# Fitting a nanobody around Tyr58 of a bacterial SRAP

Tyr58 projects from a helix of the target, a bacterial SOS response associated peptidase (SRAP), offering a broad aromatic ring tipped with a hydroxyl. Leu54, Ile57 and Ala59 extend this nonpolar surface. Nearby lie the Pro67–Arg68–Pro69 stretch, a strand bearing Ile115 and Asn116, and the positively charged Arg130.

Target sequence: MCGGIEYQGEKIYFPNPQARLPVRLRSGDVTWVTWGNRKQEANSNFPNGGWARLNSIYAGKWKPWHPRPVLIAADQFMEKDRDGQSHWIPLDSSMVIQGLLAERKNTQRVYVVTINTPPEYAWIHDRWPRLVRLKQ

Starting nanobody sequence: QVQLQESGGGLVQAGGSLRLSCVASGRTVSDYPSVWFRQAPGKERKFVAAIERGNLEYAESVKGRFTISRDNAKNTVHLQMNSLKPEDTAVYYCHSFDLDTLSGYWGKGTQVTVSS

Computed backbone of the complex, before any changes:
């Protein structure tokens, strides 16, 4: 699964405690939101992990967290292959990562929306971030 | 107004096959995720399969037996169901999902009954 992003020269690794992601607002401004809910946090208010599978969204499984689709700004994202090797995938300036904003008890967490990996990258990992092209 | 009409349900023996169709009007199926759900008596509606652009997703219980596909010319989504089992018995619903609003439209459903 997507294990990190790069934004404006800074690499953000999701395993790092309290990792935050740059969520793009409609104004074009970025707000920083905590990535997911790490298992060691023992926080029962949010789903464990930092990824939202697209089929779970279709199924309405996120409804208890009042989900909102958001965009995550990134210049690259990282996937690890089965050997643990990191692969950094560049995004052009028109591409962003689909996020899902979850809310409970006046706090918010952002999850990376995932899909089945496109065939040309399936040798790396079986899940991939859902990418969105910005419309003008 | 978006409308979805399912067809192709019926009674079939275990091991048999059925092909469901969902014809959409008021929306182009290729522009939105298309999803099949099913609901057995007394149970929650459960995800079965989805198609969005070239991405296909399946519930684990149907992988290898069911195939979702799309016919853009007919604005129709299909679910080919092979190797049917009694536990596949349910009302099957077509769902057209909008990822921008996290909501969508539902068909009225079509009954699939698999006899042992």
């Amino acid at each position: 699964m997507c294990g990190g992003i790069e934004y404006q020269g800074e690499k953000i690794y999701f395993p790092n405690p309290q990792a935050r992601l740059p969520v793009r607002l409609r104004s074009g401004d970025v707000t920083w939101v905590t990535w997911g809910n790490r298992k060691q946090e023992a926080n029962s208010n949010f789903p464990n992990g930092g990824w939202a599978r697209l089929n779970s969204i279709y199924a309405g499984k996120w409804k208890p967290w009042h989900p909102r689709p958001v965009l995550i700004a990134a210049d690259q994202f990282m996937e690890k292959d089965r050997d643990g090797q990191s692969h950094w995938i560049p995004l052009d300036s028109s591409m962003v990562i689909q996020g899902l904003l979850a809310e409970r008890k006046n706090t918010q967490r952002v999850y990376v929306v995932t899909i089945n990996t496109p065939p040309e990258y399936a040798w790396i990992h079986d899940r991939w971030p859902r990418l969105v092209r910005l419309k003008q | 107004q978006v409308q979805l009409q399912e067809s192709g349900g019926g009674l079939v023996q275990a091991g048999g096959s059925l092909r469901l169709s969902c014809v959409a009007s008021g929306r182009t199926v290729s522009d939105y995720p298309s999803v099949w759900f099913r609901q057995a008596p007394g149970k929650e509606r459960k995800f079965v399969a989805a198609i969005e652009r070239g991405n296909l997703e399946y519930a684990e219980s149907v992988k290898g037996r069911f195939t979702i596909s799309r016919d853009n010319a007919k604005n129709t989504v299909h679910l080919q169901m092979n190797s049917l089992k009694p536990e596949d018995t349910a009302v099957y619903y077509c769902h057209s999902f909008d990822l921008d609003t996290l909501s969508g439209y539902w068909g009225k459903g079509t009954q699939v009954t698999v006899s042992s």

Numbering runs sequentially along each chain, without an antibody scheme. Nothing here has been assayed: the structures and all effects on binding are computed predictions.

The starting nanobody surrounds Tyr58 with Pro33 and Val35 of CDR1, framework Phe37, Ala50 of CDR2 and Phe97 of CDR3. CDR2 also hydrogen-bonds to target Asn116 and forms salt bridges with Arg127 and Arg130. Every substitution is in the nanobody, and each mutant is compared with its parent, the best design up to that point.

## Val35Ala

Val35Ala is predicted to diminish binding sharply. The parent's valine rests against target Tyr58, whereas alanine makes no steady contact with the target. Removing two methyl groups probably leaves a gap beside the ring.

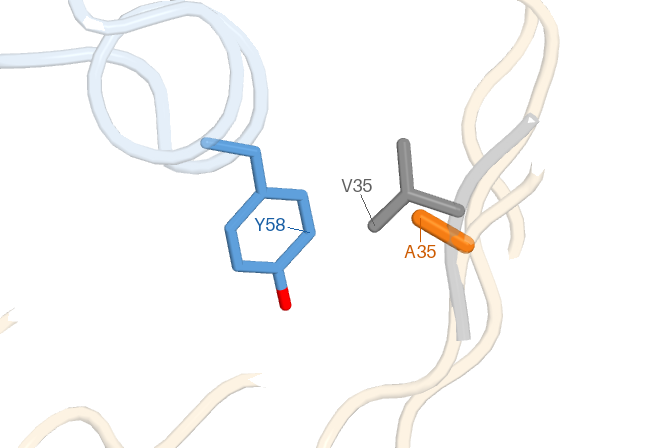
Val35Ala beside target Tyr58, with the old side chain gray, the new one orange and target residues blue, as in the other close-ups. Only one of the repeated predictions is pictured each time, with dashes for its possible hydrogen bonds; some don't hold up in repeat predictions, and the text doesn't count them.

## Val35Ile + Leu102Arg

Val35Ile + Leu102Arg is a far poorer predicted binder, with no reliable docking position. Isoleucine adds bulk against target Tyr58. In CDR3, arginine brings a positive charge to where leucine lay along target Pro67, Arg68 and Pro69. Either crowding or an ill-suited charge could be responsible.

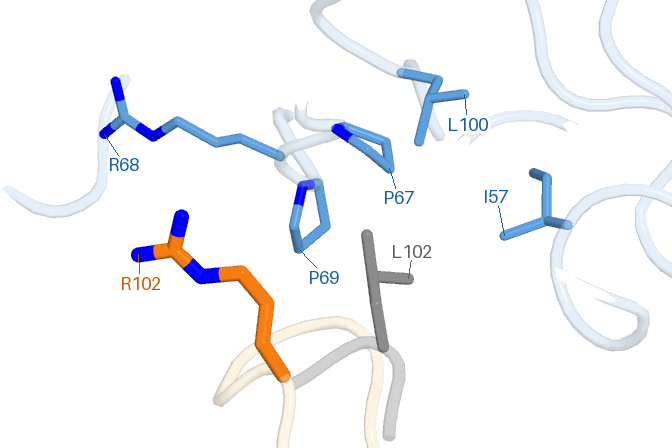
Leu102Arg with target Ile57, Pro67, Arg68, Pro69 and Leu100.

## Phe97Lys

With Phe97Lys, predicted affinity is much lower. The phenylalanine covers target Ile57 and Tyr58, and the mutant cannot be placed with confidence. Lysine presumably fails to replace that flat, nonpolar face, and its charge would be costly to bury.

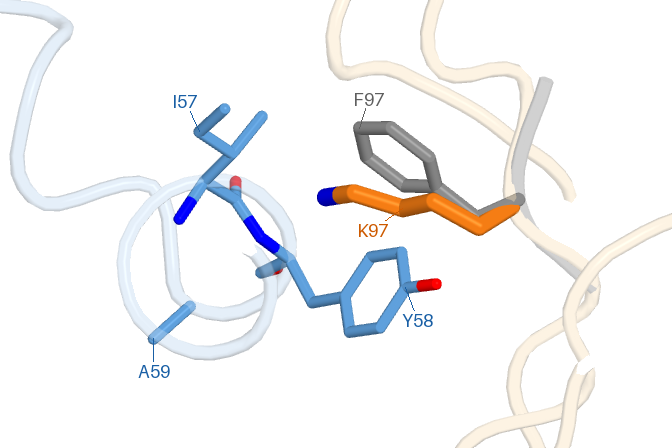
Phe97Lys laid onto the parent's pose, near target Ile57, Tyr58 and Ala59.

## Pro33Leu + Phe97Leu

Pro33Leu + Phe97Leu is also predicted to diminish binding greatly, leaving the arrangement of the complex uncertain. Both original residues touch target Tyr58. Position 33 grows while position 97 loses its aromatic ring, so keeping both hydrophobic is evidently not enough, although their separate effects are unknown.

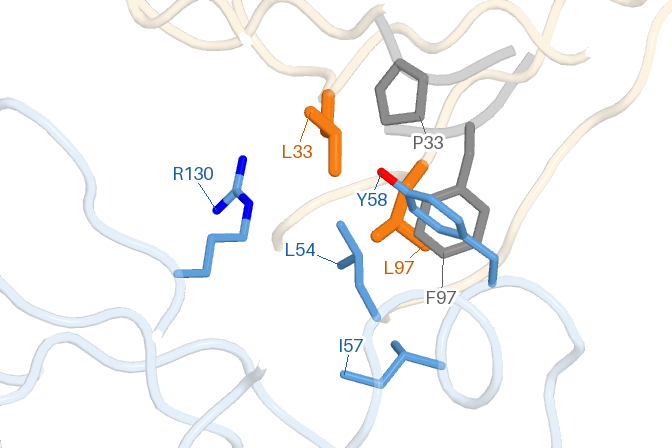
Pro33Leu and Phe97Leu with target Leu54, Ile57, Tyr58 and Arg130.

## Pro33Trp

Pro33Trp makes a much poorer predicted binder. The compact proline fits against target Tyr58, but with tryptophan no convincing complex emerges. The likely explanation is that this edge of the tyrosine has no room for an indole.

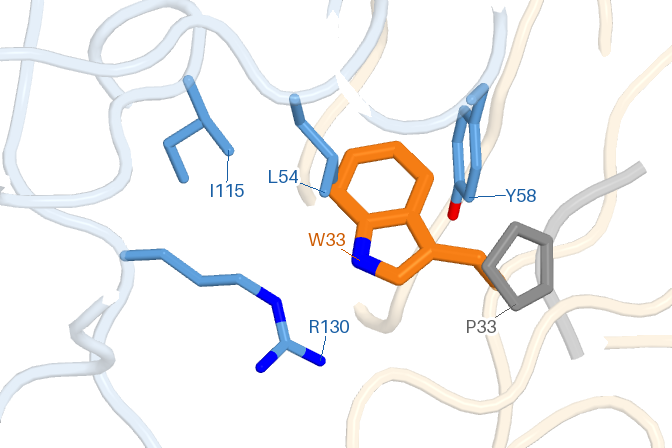
Pro33Trp with target Leu54, Tyr58, Ile115 and Arg130.

## Arg53Ile + Leu102Ile

Predicted affinity is lower for Arg53Ile + Leu102Ile. In CDR2, the substitution removes a positive charge close to target Arg130, but the isoleucine finds no lasting partner. Ile102 keeps target Pro67 and Pro69, gains Ile57 and loses Arg68. Its branching may suit this surface less well, though either substitution could account for the decline.

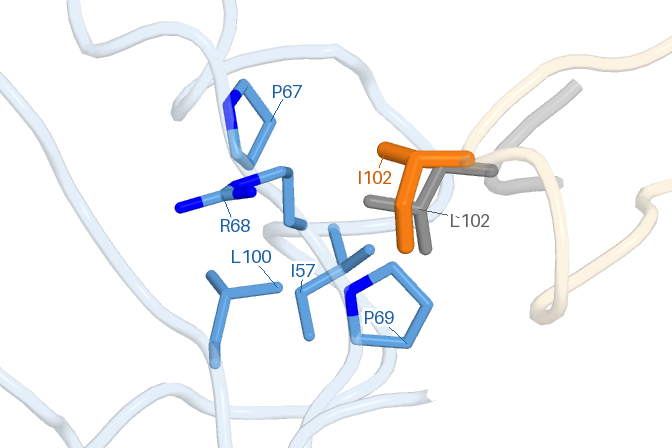
Leu102Ile with target Ile57, Pro67, Arg68, Pro69 and Leu100.

## Pro33Ser

Pro33Ser is predicted to boost binding. Serine preserves proline's contact with target Tyr58 and adds a hydrogen bond to it. A small polar side chain seems well matched here, supplying a partner for the tyrosine without crowding it. This mutant becomes the parent.

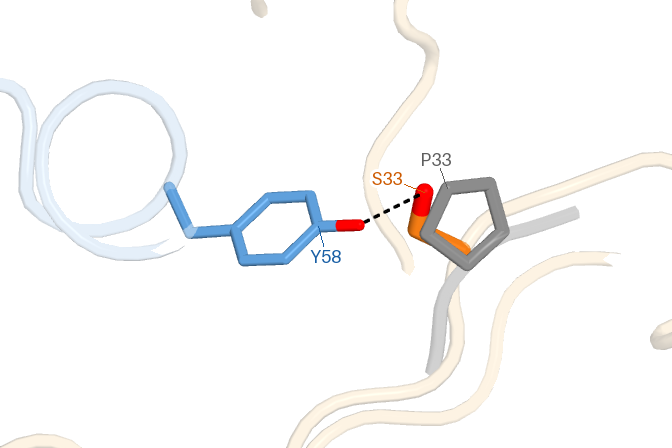
Pro33Ser beside target Tyr58.

## Leu99Asp

Leu99Asp lowers predicted affinity severely. In the parent, this CDR3 leucine lies against target Leu54 and Arg130; the mutant has no dependable pose. Aspartate could in principle pair with arginine, but the position appears to need nonpolar bulk against Leu54 more than an opposite charge.

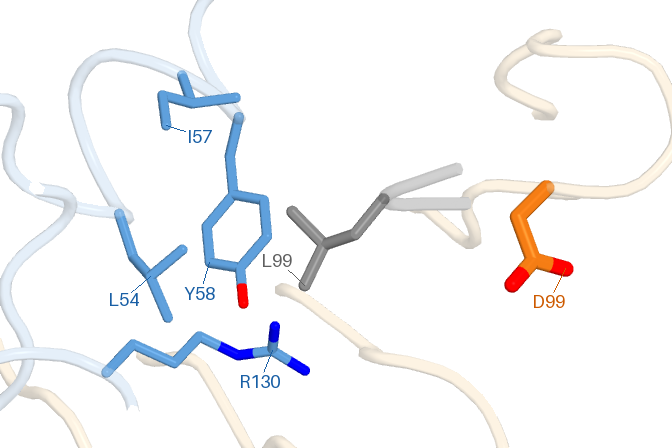
Leu99Asp laid onto the parent's pose, near target Leu54, Ile57, Tyr58 and Arg130.

## Leu102Phe

Leu102Phe is a better predicted binder. The ring retains leucine's contacts with target Pro67, Arg68 and Pro69 and also reaches Ile57 and Leu100, while nanobody Leu99 gains a backbone hydrogen bond to target Gln98. A broad aromatic face probably fills this mostly nonpolar recess more completely. Phe102 is carried forward with Ser33.

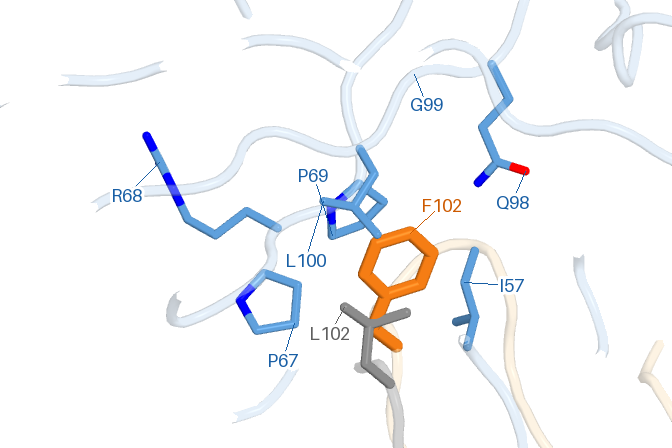
Leu102Phe with target Ile57, Pro67, Arg68, Pro69, Gln98 and Leu100.

## Val35Met + Asp100Phe

For Val35Met + Asp100Phe, predicted affinity falls steeply and the binding mode is unresolved. Methionine puts a longer chain where valine meets target Tyr58. Phenylalanine replaces a CDR3 aspartate that only grazes target Pro69. Crowding at Tyr58 is plausible, but so is a disturbance of the CDR3 loop.

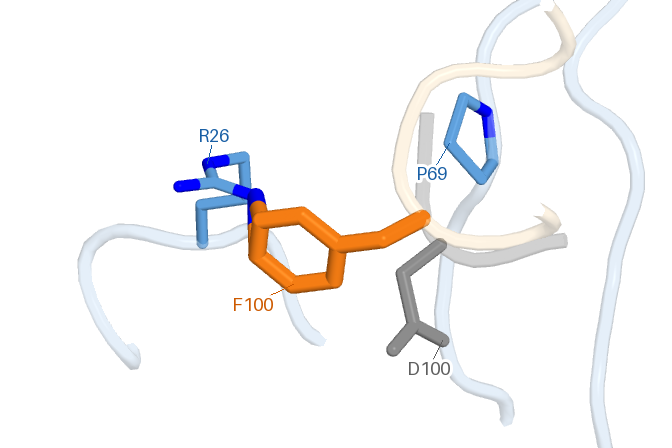
Asp100Phe near target Arg26 and Pro69.

## Thr101Gly

Thr101Gly is predicted to diminish binding substantially. The threonine hardly reaches target Pro69, yet replacing it rearranges the interface. Nanobody Asp98, Leu99 and Gly101 form backbone hydrogen bonds to target Arg130, and Glu57 gains a hydrogen bond to target Asn55. Meanwhile, nanobody Ser33 and Ala50 lose their packing against target Tyr58, and Phe37 leaves target Ala59. Glycine may free CDR3 to shift, gaining polar contacts at the expense of more valuable central packing.

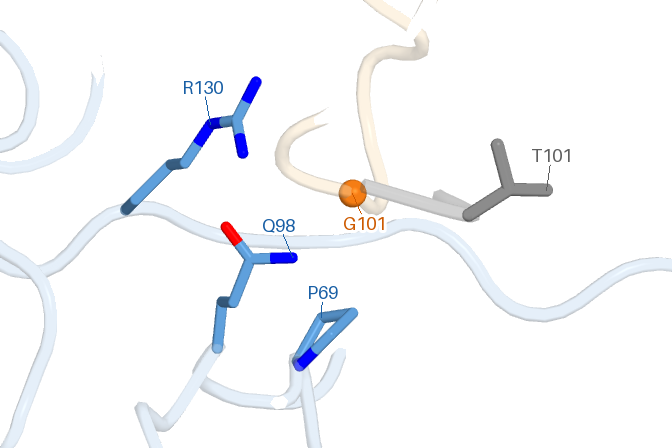
Thr101Gly with the parent laid onto the mutant's pose, near target Pro69, Gln98 and Arg130.

## Ser33Met

Ser33Met is a considerably poorer predicted binder. Methionine still touches target Tyr58 but gives up the hydrogen bond. Nanobody Phe47 moves from target Asn55 to Tyr58, and CDR2 loses the hydrogen bonds from Arg53 to target Leu131 and from Leu56 to target Asn116. As with tryptophan, excess bulk at position 33 seems to unseat the nanobody.

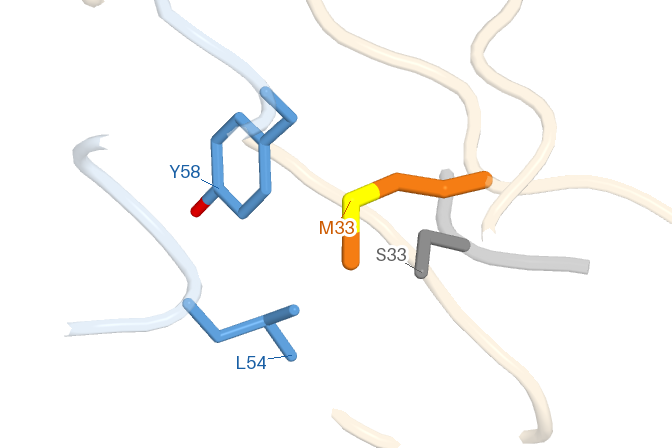
Ser33Met with target Leu54 and Tyr58.

## Glu57Met + His95Met

Predicted affinity is higher with Glu57Met + His95Met. In CDR2, Glu57 contacts target Asn116 and forms a salt bridge with Arg127; Met57 instead settles against target Leu54 and Tyr58. Position 95 only brushes Tyr58, before and after. Nanobody Leu99 loses a contact with Tyr58 and its hydrogen bond to target Gln98.

The new hydrophobic packing may outweigh these losses, but neither substitution is tested alone, so the credit cannot be assigned. Both methionines join the parent.

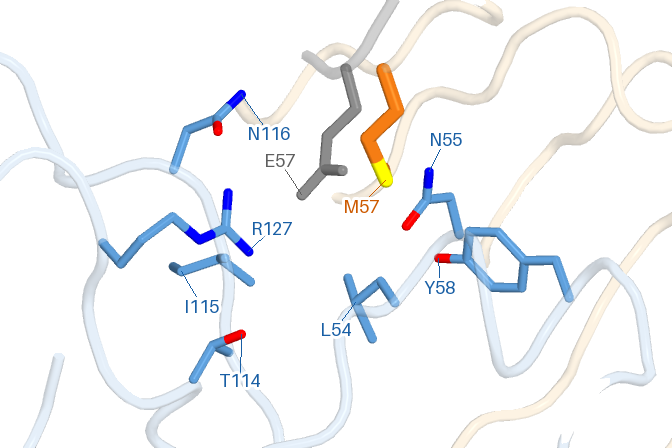
Glu57Met with target Leu54, Asn55, Tyr58, Asn116 and Arg127.

## Arg53Tyr + Phe102Trp

Arg53Tyr + Phe102Trp is predicted to diminish binding heavily. Tryptophan keeps all of phenylalanine's contacts and adds target Val113, and nanobody Asp100 gains a salt bridge to target Lys135. However, Tyr53 has no stable contact to replace arginine's hydrogen bond to the target Leu131 backbone. Nanobody Asn55 and Leu56 also lose their hold on target Ile115 and Asn116, respectively. Either substitution might displace CDR2, and the added contacts apparently do not compensate.

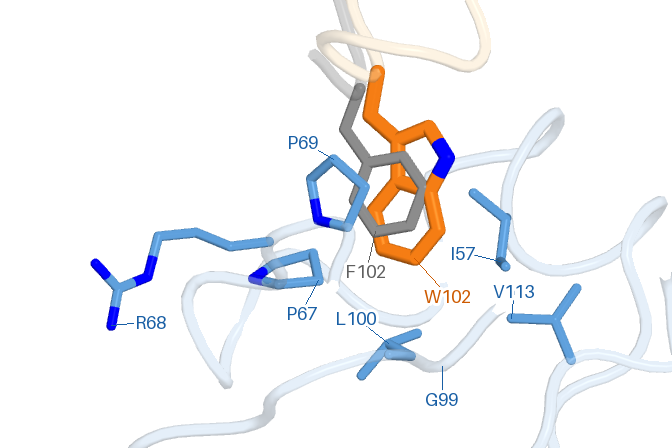
Phe102Trp with target Ile57, Pro67, Arg68, Pro69, Leu100 and Val113.

## Phe102Met

Phe102Met is a poorer predicted binder. Methionine still reaches target Ile57, Pro69 and Leu100, but lets go of Pro67 and Arg68. A narrow, flexible chain seems unable to span the recess as the phenyl ring does.

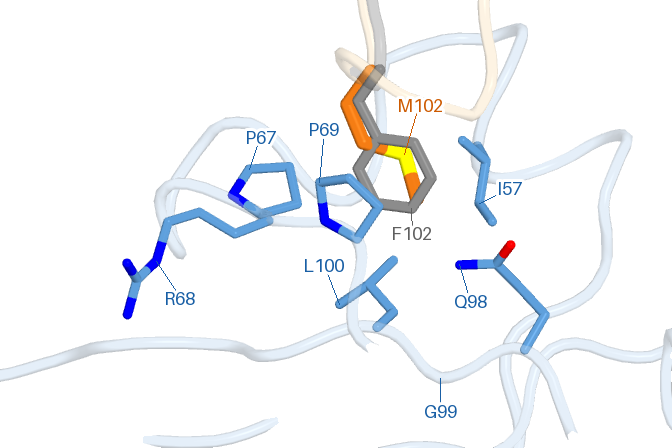
Phe102Met with target Ile57, Pro67, Arg68, Pro69 and Leu100.

## Arg53Asp

Arg53Asp leaves predicted affinity essentially unchanged. It removes both the like-charge encounter with target Arg130 and the hydrogen bond to the Leu131 backbone. Aspartate forms no steady contact, although nanobody Asn55 gains a hydrogen bond to the target Asn116 backbone. These changes may cancel, or position 53 may simply contribute little. The parent keeps arginine.

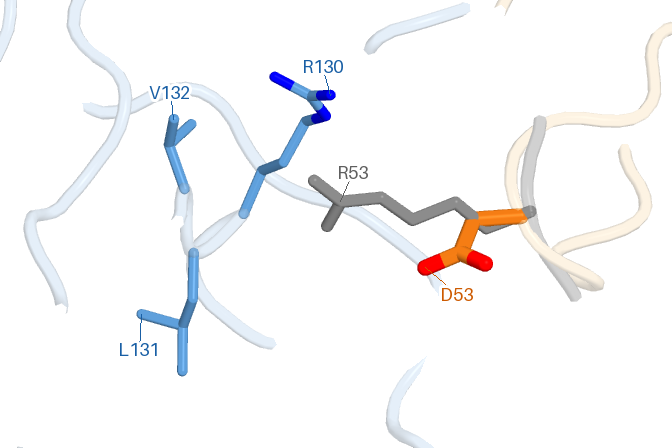
Arg53Asp near target Arg130, Leu131 and Val132.

## Asn55Ser + Thr101Asp

Asn55Ser + Thr101Asp is about as good a predicted binder as the parent. The nanobody's Asn55 rests on target Ile115, whereas the shorter serine only skims Ile115 and Asn116. Asp101, like threonine, stays at the fringe of target Pro69. Both positions appear to tolerate these small polar replacements, at least together, and neither is carried forward.

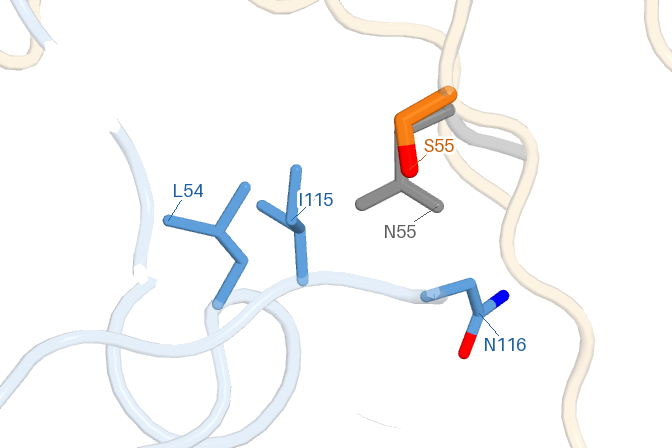
Asn55Ser with target Leu54, Ile115 and Asn116.

## Asp100Val + Thr101Met

With Asp100Val + Thr101Met, predicted affinity is far lower and no trustworthy pose remains. The original residues make only glancing contacts, Asp100 with target Arg26 and Pro69, and Thr101 with Pro69, so lost contacts do not explain the result. These polar residues may help shape the loop that presents nanobody Leu99 and Phe102.

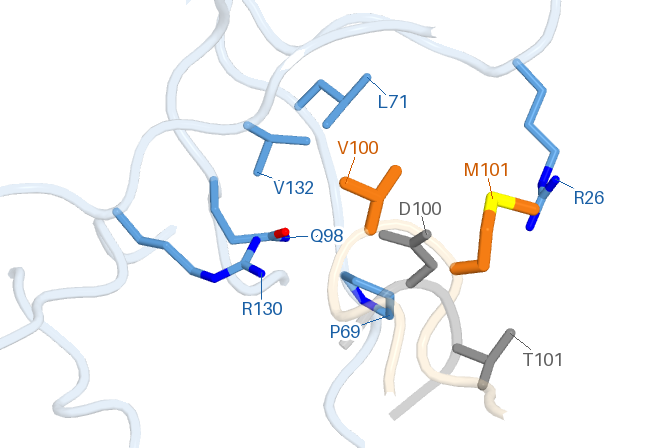
Asp100Val and Thr101Met with target Arg26, Pro69, Leu71, Gln98, Arg130 and Val132.

## The resulting design

The best design overall is Pro33Ser + Glu57Met + His95Met + Leu102Phe. It is a far better predicted binder than the starting nanobody, and its interface is modelled with confidence.

Final nanobody sequence: QVQLQESGGGLVQAGGSLRLSCVASGRTVSDYSSVWFRQAPGKERKFVAAIERGNLMYAESVKGRFTISRDNAKNTVHLQMNSLKPEDTAVYYCMSFDLDTFSGYWGKGTQVTVSS

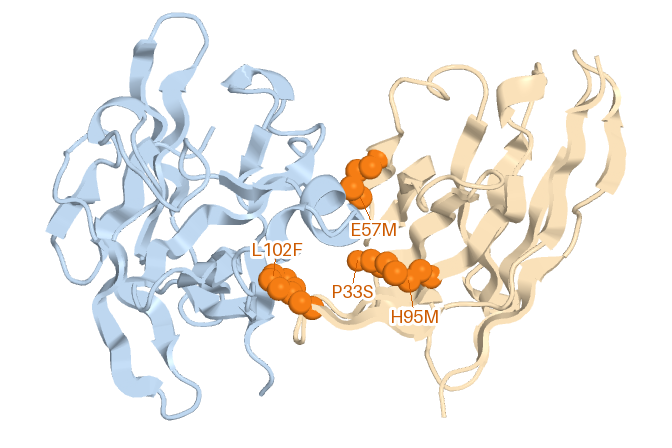
The whole final complex, with the target pale blue, the nanobody pale orange and side chains that differ from the start shown as orange spheres.

## What this target wants from a binder

Above all, the predictions favor a close-fitting, largely nonpolar enclosure for target Tyr58. Nanobody position 33 should be small, preferably a serine that hydrogen-bonds to the tyrosine. Valine is the best-supported choice at 35 and phenylalanine at 97, with Phe37, Phe47 and Ala50 completing the enclosure.

Beside it, target Leu54 is well served by nanobody Leu99 and Met57, the latter supported only in combination with Met95. The recess formed by target Ile57, Pro67, Arg68, Pro69 and Leu100 favors phenylalanine at nanobody position 102 over leucine or methionine.

At the rim, the best design retains the salt bridge from nanobody Glu52 to target Arg130 and the backbone hydrogen bond from Leu56 to target Asn116, although neither position is varied. Nanobody position 53 accepts either charge, and positions 100 and 101 are safest kept small and polar.

The predictions argue against bulk at position 33, a smaller side chain at 35, lysine at 97, aspartate at 99 and glycine at 101. Extra contacts at the edge appear to be a poor trade when they loosen the packing around target Tyr58 or draw CDR2 away from target Asn116.